The target was an NADP oxidoreductase from an unclassified cyanobacterium, possibly a single domain of it: MPIELTSSVAEQIAQLAPGAKVVEAFNLTFVELLQADSRQFGTERPSLLYCGDDADAKAIAAGLIEECGYDAIDAGGLIKARSIEALASIWVQTAAVTGLFPNTGLNILRR

The starting binder was a 67-residue minibinder: MKKLAEKSSEKGLTILVSNNGEKLSVYVVEDGESALVDVLSEDFSFSEEEIADAVKEAIREVKEKLN

Backbone model:
């Protein structure tokens, strides 16, 4: 089966508002975690990927992500929304089926 | 999200998009004003019309606040 991602909602929004600076962010978290007392899982913070084509808008989004208690991970240009939206979709569906929702988050582990 | 509006008081329109398939959130910021429109989906997809309507509504709300 061919696996090719050819569109995203974020890219379509950029086409609909062609003067706008579009960033995709916060789609890898649940609002329940954002509203919790803390984002901490022991000594770790969850990670959020973000993407966009305007460096200044991306920097503002990254700052907001960090201020909310997440590790901000720059995924690149807005074309990466195709992948981030797909990841977010499977993440939401998996969390619901497995009972991990709502007190869960994604983390980019590093050694 | 109030801090996004404060930090995005620069000229021009900024749109923060969050799409996880279950919910599309369109957060529009311009000149210190902001608006949020959410669209929910049961089948983990959004039509072009739903996306367009959400964007136009969020922009309209921000523009009203600026006037």
């Amino acid at each position: 089966m061919p696996i090719e991602l050819t569109s995203s909602v974020a890219e379509q929004i950029a086409q609909l508002a062609p003067g706008a600076k579009v960033v995709e962010a916060f789609n890898l978290t649940f609002v329940e975690l954002l509203q919790a007392d803390s984002r901490q899982f022991g000594t770790e913070r969850p990670s959020l990927l973000y993407c966009g084509d305007d460096a200044d808008a991306k920097a503002i989004a990254a700052g907001l992500i960090e201020e909310c208690g997440y590790d901000a991970i720059d995924a690149g240009g807005l074309i990466k929304a195709r992948s981030i939206e797909a990841l977010a979709s499977i993440w939401v569906q998996t969390a619901a089926v497995t009972g991990l929702f709502p007190n869960t988050g994604l983390n980019i582990l590093r050694r | 999200m109030k801090k996004l509006a404060e930090k995005s008081s620069e000229k021009g329109l900024t749109i923060l998009v969050s799409n996880n398939g279950e919910k599309l959130s369109v957060y529009v910021v311009e000149d210190g004003e902001s608006a949020l429109v959410d669209v929910l989906s049961e089948d983990f997809s959004f039509s072009e019309e739903e996306i367009a309507d959400a964007v136009k509504e969020a922009i309209r709300e921000v523009k009203e606040k600026l006037n």

The site centred on an exposed target strand, Lys21 to Ala25. The binder's first strand paired with it through backbone hydrogen bonds, while binder side chains met the target helix carrying Val9, Ala10, Gln12, Ile13 and Leu16. Binder loops reached the target's Ala88, Val92 and Gln93, and the binder's first helix lay near the target's Leu64 and Glu67. All structures and binding outcomes described here were computed, not measured.

## Candidate 1: position 48

Replacing Glu48 with Pro, in the binder's second helix, left predicted affinity about the same. Glu48 had rested against the target's Gln12 and hydrogen-bonded to it through its backbone. Proline, which has no backbone NH, only grazed Gln12, while the binder's Met1 gained contact with the target's Phe26. The starting design remained the running best.

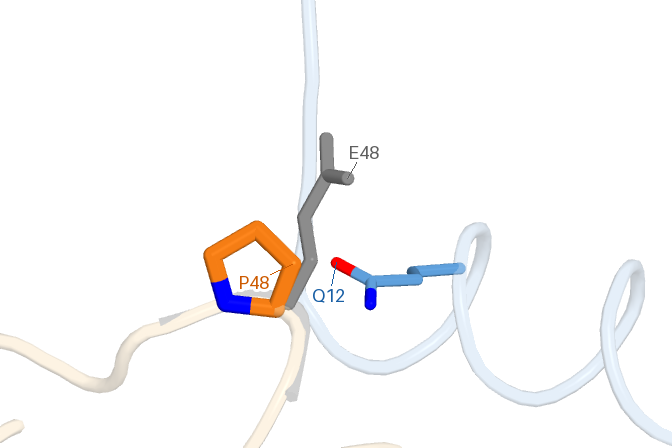
Glu48 to Pro beside Gln12, with the old side chain gray, the new one orange and target residues blue. Dashes in these pictures mark polar contacts in a single prediction; the text goes by what most predictions agree on, which may be fewer bonds.

## Candidate 2: position 14

Thr14 to Arg, in the first strand, gave a predicted gain. Threonine had brushed the target's Lys21 and Ala57, and arginine extended that light contact to Ile60. No salt bridge appeared, so reach may have mattered more than charge, although such faint contacts explain little. This candidate became the running best.

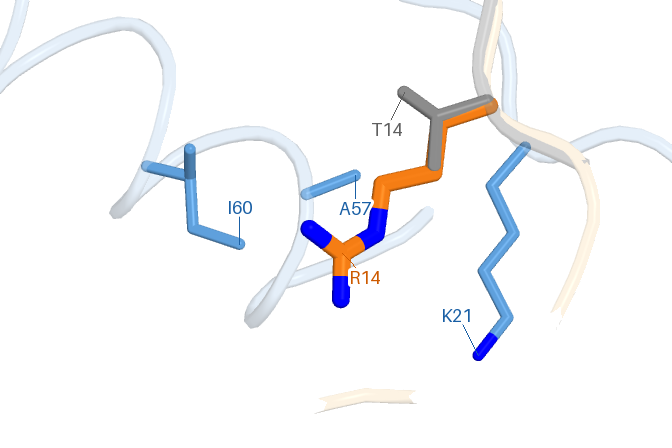
Thr14 to Arg with the target's Lys21, Ala57 and Ile60.

## Candidate 3: position 44

Computed binding hardly moved with Phe44 to Tyr, in a binder loop. Phenylalanine had lain against the target's Val92 and Gln93, whereas tyrosine kept only Gln93. The added hydroxyl found no hydrogen-bond partner on the target, and Phe44 stayed.

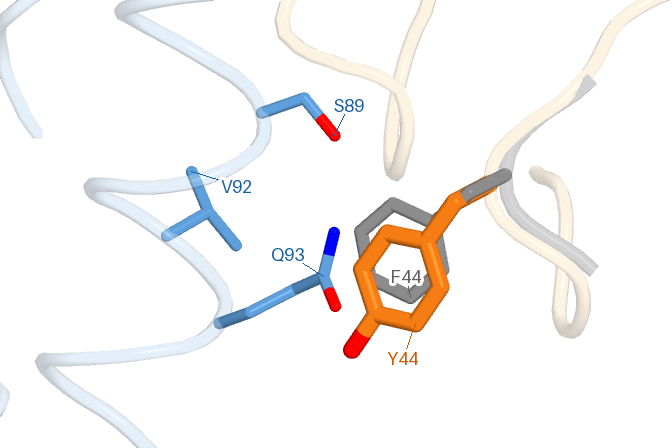
Phe44 to Tyr with the target's Ser89, Val92 and Gln93.

## Candidate 4: position 1

Met1 to Arg, at the binder's N terminus, was predicted to impair binding severely. Neither side chain made lasting contact with the target. A salt bridge between the binder's Lys3 and the target's Glu67 disappeared, hinting at a shift in the first helix, but the contacts did not account for so large a loss. Met1 was retained.

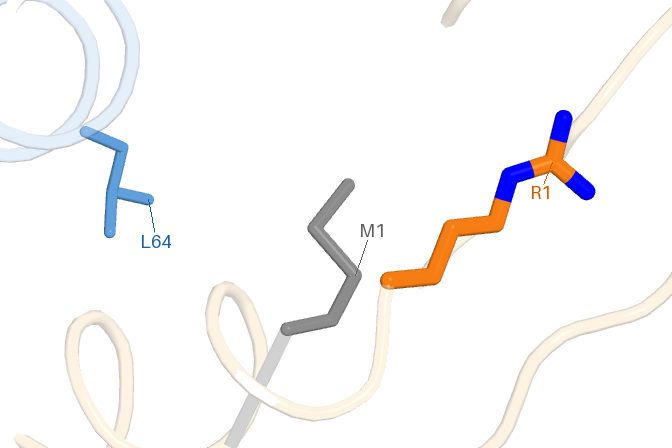
Met1 to Arg with the target's Leu64.

## Candidate 5: position 22

Shortening the loop residue Glu22 to Asp made little difference to predicted affinity. Glutamate had leaned on the target's Val92, which aspartate, with the same charge but one methylene fewer, scarcely reached. That contact seemed to contribute little, and the running best was unchanged.

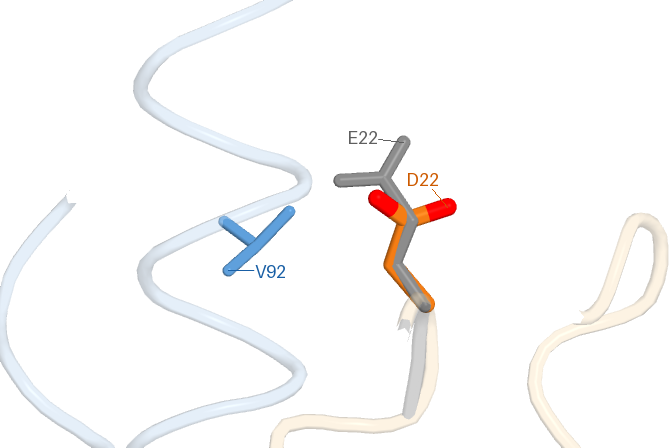
Glu22 to Asp with the target's Val92.

## Candidate 6: position 17

With Val17 to Ile, in the first strand, computed binding went down. Valine had nestled against the target's Ala10, Ile13 and Glu24, with backbone hydrogen bonds to the target's Val23 and Ala25. Isoleucine kept all of these and also touched the target's Val22, while the binder's Glu48 gained a backbone hydrogen bond to the target's Gln12. More contact was no advantage, perhaps because the extra carbon crowded a space that valine already filled. Val17 stayed.

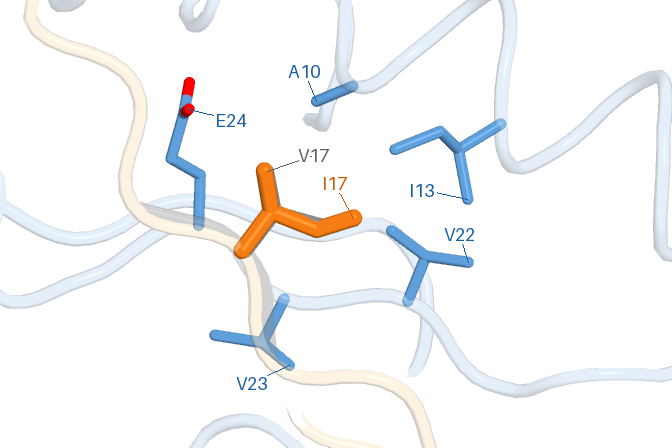
Val17 to Ile among the target's Ala10, Ile13, Val22, Val23 and Glu24.

## Candidate 7: position 17

Val17 to Arg produced a large predicted loss. The binder could no longer be placed reliably on the target, so no new contacts could be read. A long, charged side chain was probably incompatible with the close, mostly nonpolar space by the target's Ala10 and Ile13. The replacement was dropped.

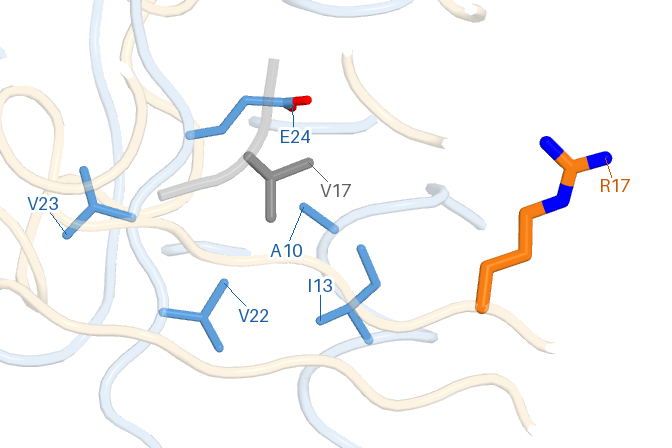
Val17 to Arg, laid onto the earlier design's pose, with the target's Ala10, Ile13, Val22, Val23 and Glu24.

## Candidate 8: position 14

Predicted affinity held steady for Arg14 to Phe. In place of arginine's glancing contacts, the ring settled against the target's Val23 and Ala57, and the binder's Ser18 gained contact with the target's Asn27. An uncharged residue doing about as well suggested that size, more than positive charge, distinguished arginine from threonine. Arg14 was carried forward.

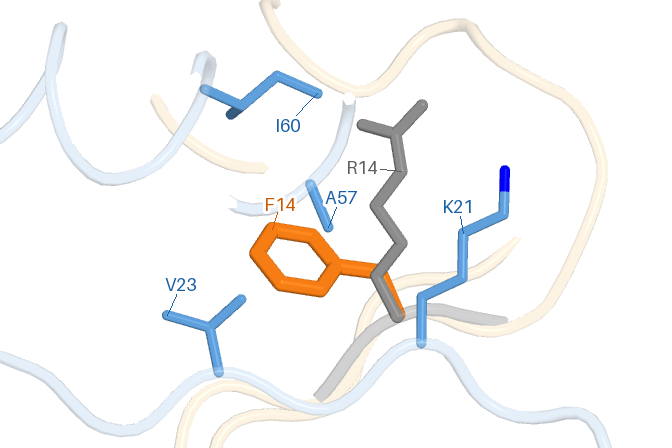
Arg14 to Phe with the target's Lys21, Val23, Ala57 and Ile60.

## Candidate 9: position 15

Predicted affinity was lower after Ile15 to Val, also in the first strand. Isoleucine had contacted the target's Ile13, Ala20 and Val22, and of these valine reached only Val22. Backbone bonds to the target's Lys21 and Val23 survived, and the binder's Glu48 gained one to the target's Gln12. The shorter side chain probably left a hydrophobic hollow underfilled, and Ile15 was kept.

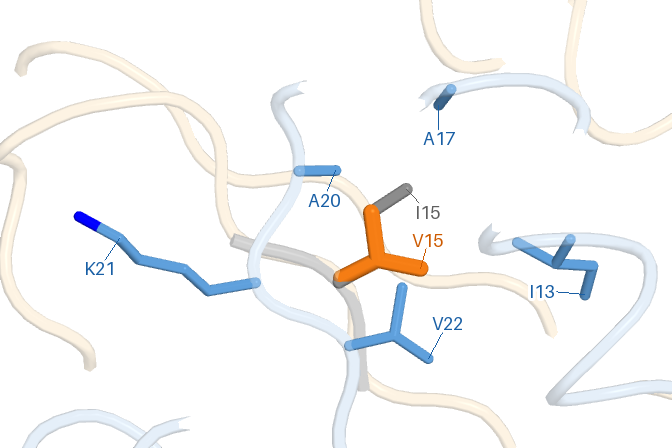
Ile15 to Val among the target's Ile13, Ala17, Ala20, Lys21 and Val22.

## Candidate 10: position 59

Ile59 to Val, in the second helix, had no clear effect on computed binding. Isoleucine had only skimmed the target's Ala17, and valine made no persistent contact. Trimming a carbon apparently cost little at the rim of the interface. The running best stood.

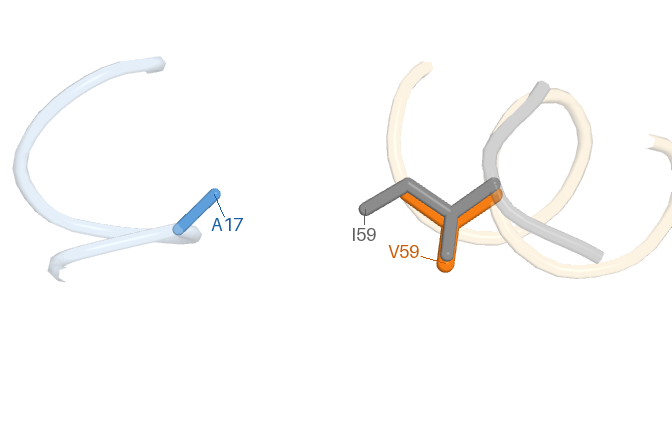
Ile59 to Val with the target's Ala17.

## Candidate 11: position 26

Computed binding went down sharply with Val26 to Phe, in the second strand. Valine had made marginal contact with the target's Ile13, and the ring pressed against it, while the binder's Val55 gained contact with the target's Leu16. However, the binder's Asn19 lost its backbone hydrogen bond to the target's Glu24, and the binder's Glu22 and Phe44 both left the target's Val92. The bulky ring may have levered the binder out of position. Val26 remained.

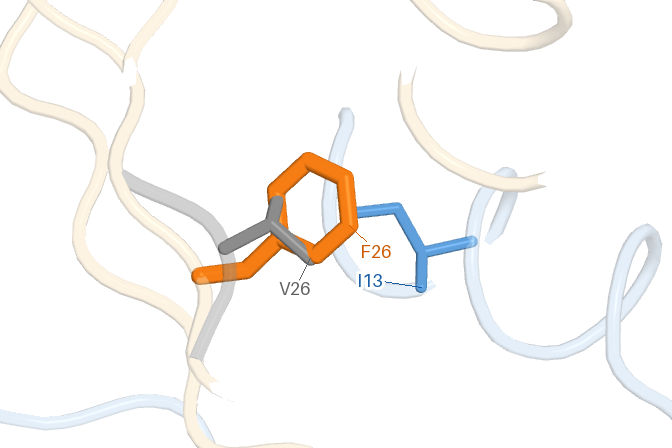
Val26 to Phe with the target's Ile13.

## Candidate 12: position 16

Leu16 to Val, in the first strand, brought neither a predicted gain nor a loss. Leucine had rested on the target's Phe26, whereas valine only brushed the target's Val23 and Ala25. The binder's Val17 also lost contact with the target's Glu24. Valine's liking for strands may have offset the thinner packing. Leu16 was kept.

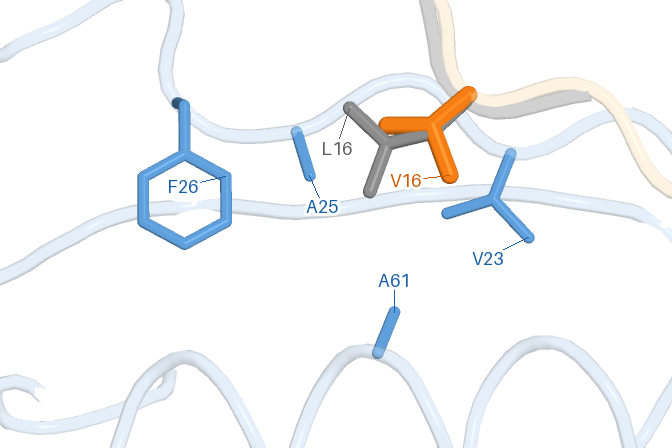
Leu16 to Val with the target's Val23, Ala25, Phe26 and Ala61.

## Candidate 13: position 15

Ile15 to Leu was predicted to impair binding greatly. Like valine, leucine kept the backbone pairing and the contact with the target's Val22 but missed the target's Ile13 and Ala20. The binder's Asn19 also lost its backbone bond to the target's Glu24. Leucine is isoleucine's size but branches farther from the backbone, so shape appeared to matter as well as volume. The replacement was discarded.

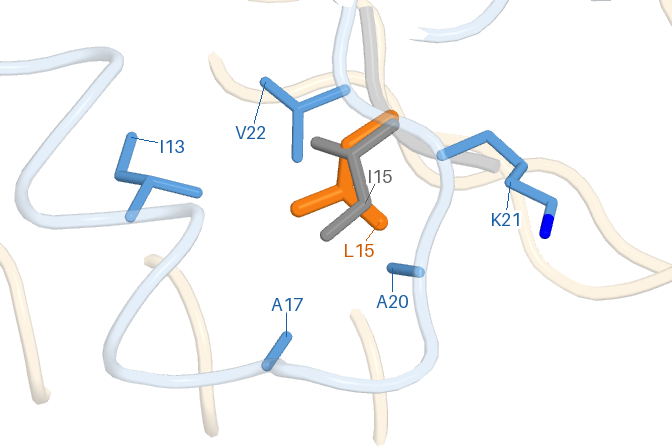
Ile15 to Leu among the target's Ile13, Ala17, Ala20, Lys21 and Val22.

## Candidate 14: position 17

Predicted affinity was far lower for Val17 to Leu. Leucine reproduced valine's contacts with the target's Ala10, Ile13 and Glu24 and preserved the strand pairing, but the binder's Asn19 lost its backbone bond to Glu24. Since isoleucine, leucine and arginine all did worse, the likeliest reading was a tight space suited to a small, beta-branched residue. The running best kept valine.

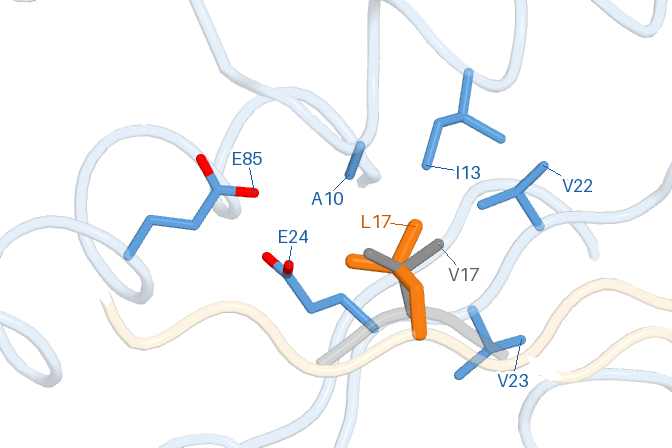
Val17 to Leu with the target's Ala10, Ile13, Val22, Val23, Glu24 and Glu85.

## Candidate 15: position 10

Reversing a loop charge with Glu10 to Lys left computed binding essentially level. Glutamate had sat near the target's Asp56, a potentially repulsive pairing. Lysine removed that but formed no stable contact of its own, suggesting that the repulsion had been mild. Glu10 stayed.

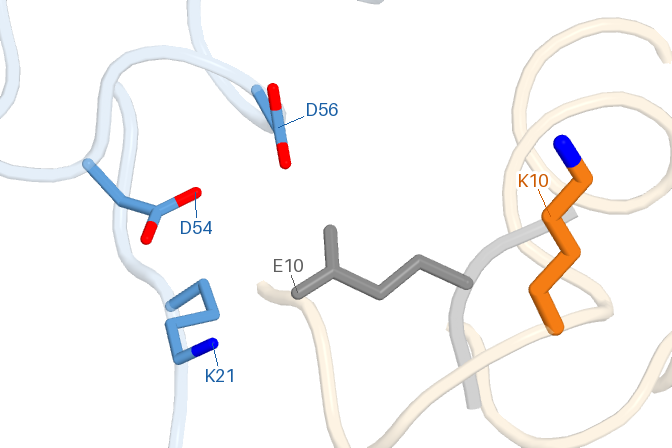
Glu10 to Lys with the target's Lys21, Asp54 and Asp56.

## Candidate 16: position 13

Leu13 to Met, early in the first strand, was predicted to improve binding. Both residues lay against the target's Ala20 and paired through the backbone with the target's Lys21. The new contact arose elsewhere, between the binder's Val55 and the target's Leu16. Flexible, unbranched methionine may have let the second helix settle closer, though the local contacts showed no cause. This candidate became the running best.

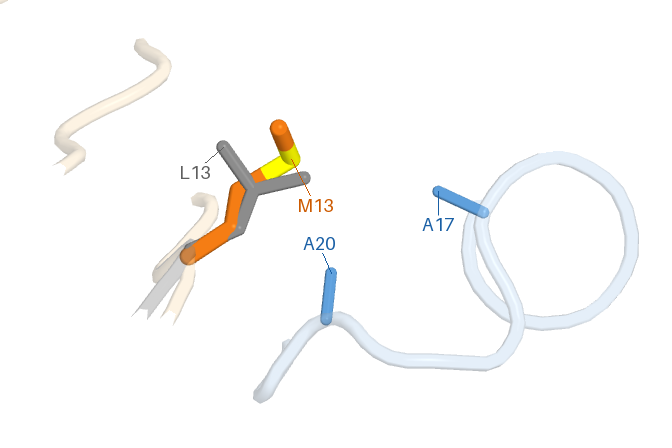
Leu13 to Met with the target's Ala17 and Ala20.

## Candidate 17: position 44

Phe44 to Tyr, now alongside Met13, left predicted affinity much as it was. As before, tyrosine kept contact with the target's Gln93 and gave up the target's Val92. Either aromatic ring seemed acceptable, and phenylalanine was retained.

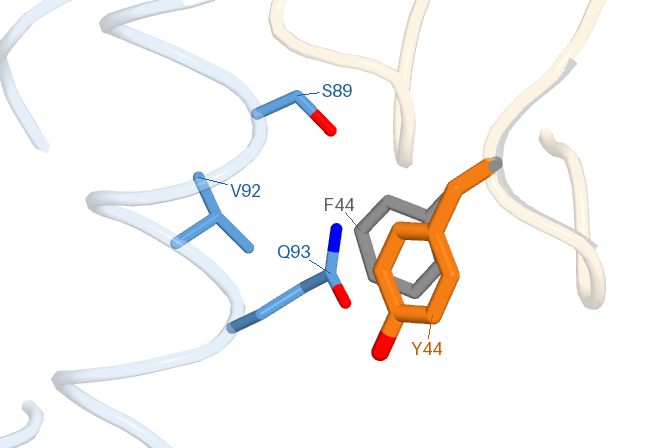
Phe44 to Tyr with the target's Ser89, Val92 and Gln93.

## Candidate 18: position 51

Ile51 to Arg, in the second helix, caused a steep predicted loss. Isoleucine had fitted against the target's Val9, Gln12 and Ile13, whereas the arginine variant yielded no dependable model of the complex. Forcing a large, charged group onto this mainly hydrophobic helix face was the probable cause. Ile51 was kept.

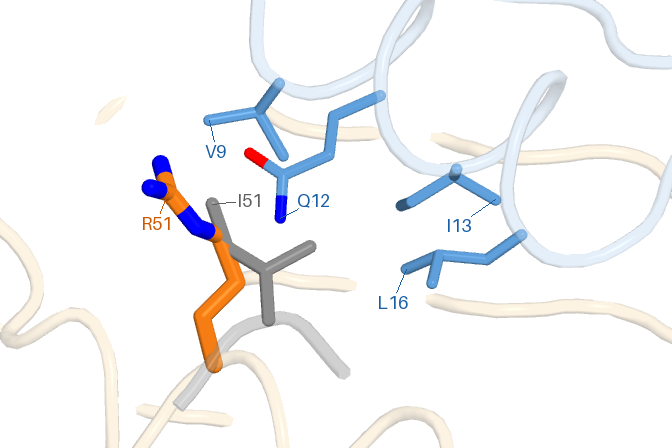
Ile51 to Arg, laid onto the earlier design's pose, with the target's Val9, Gln12, Ile13 and Leu16.

## The resulting design

The best design overall was candidate 16, carrying Thr14 to Arg and Leu13 to Met: MKKLAEKSSEKGMRILVSNNGEKLSVYVVEDGESALVDVLSEDFSFSEEEIADAVKEAIREVKEKLN

Its predicted affinity was higher than the starting design's, and its interface was modelled with confidence. In that model, the binder's Arg14 rested against the target's Ala57 and Ile60.

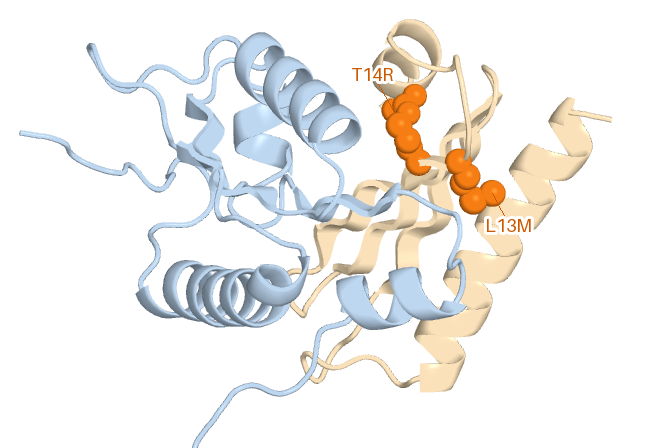
The whole final complex, with the target pale blue, the binder pale orange and side chains that differ from the start as orange spheres.

## What this target wants

The predictions favored a binder strand paired with the target's Lys21, Val23 and Ala25, backed by closely fitted hydrophobic side chains around the target's Ile13. On the binder, that meant isoleucine at 15, valine at 17, a compact residue such as valine at 26, and nonpolar isoleucine at 51. Methionine was preferred to leucine at 13, and a large side chain, arginine or phenylalanine, suited 14. Met1 was best left in place, for unclear reasons, while positions 10, 16, 22, 44, 48 and 59 tolerated the replacements tried.

The predictions argued against arginine at 1, 17 or 51, extra bulk at 17 or 26, and shortening or reshaping the side chain at 15. They also favored preserving the backbone hydrogen bond between the binder's Asn19 and the target's Glu24, whose disappearance accompanied several large predicted losses.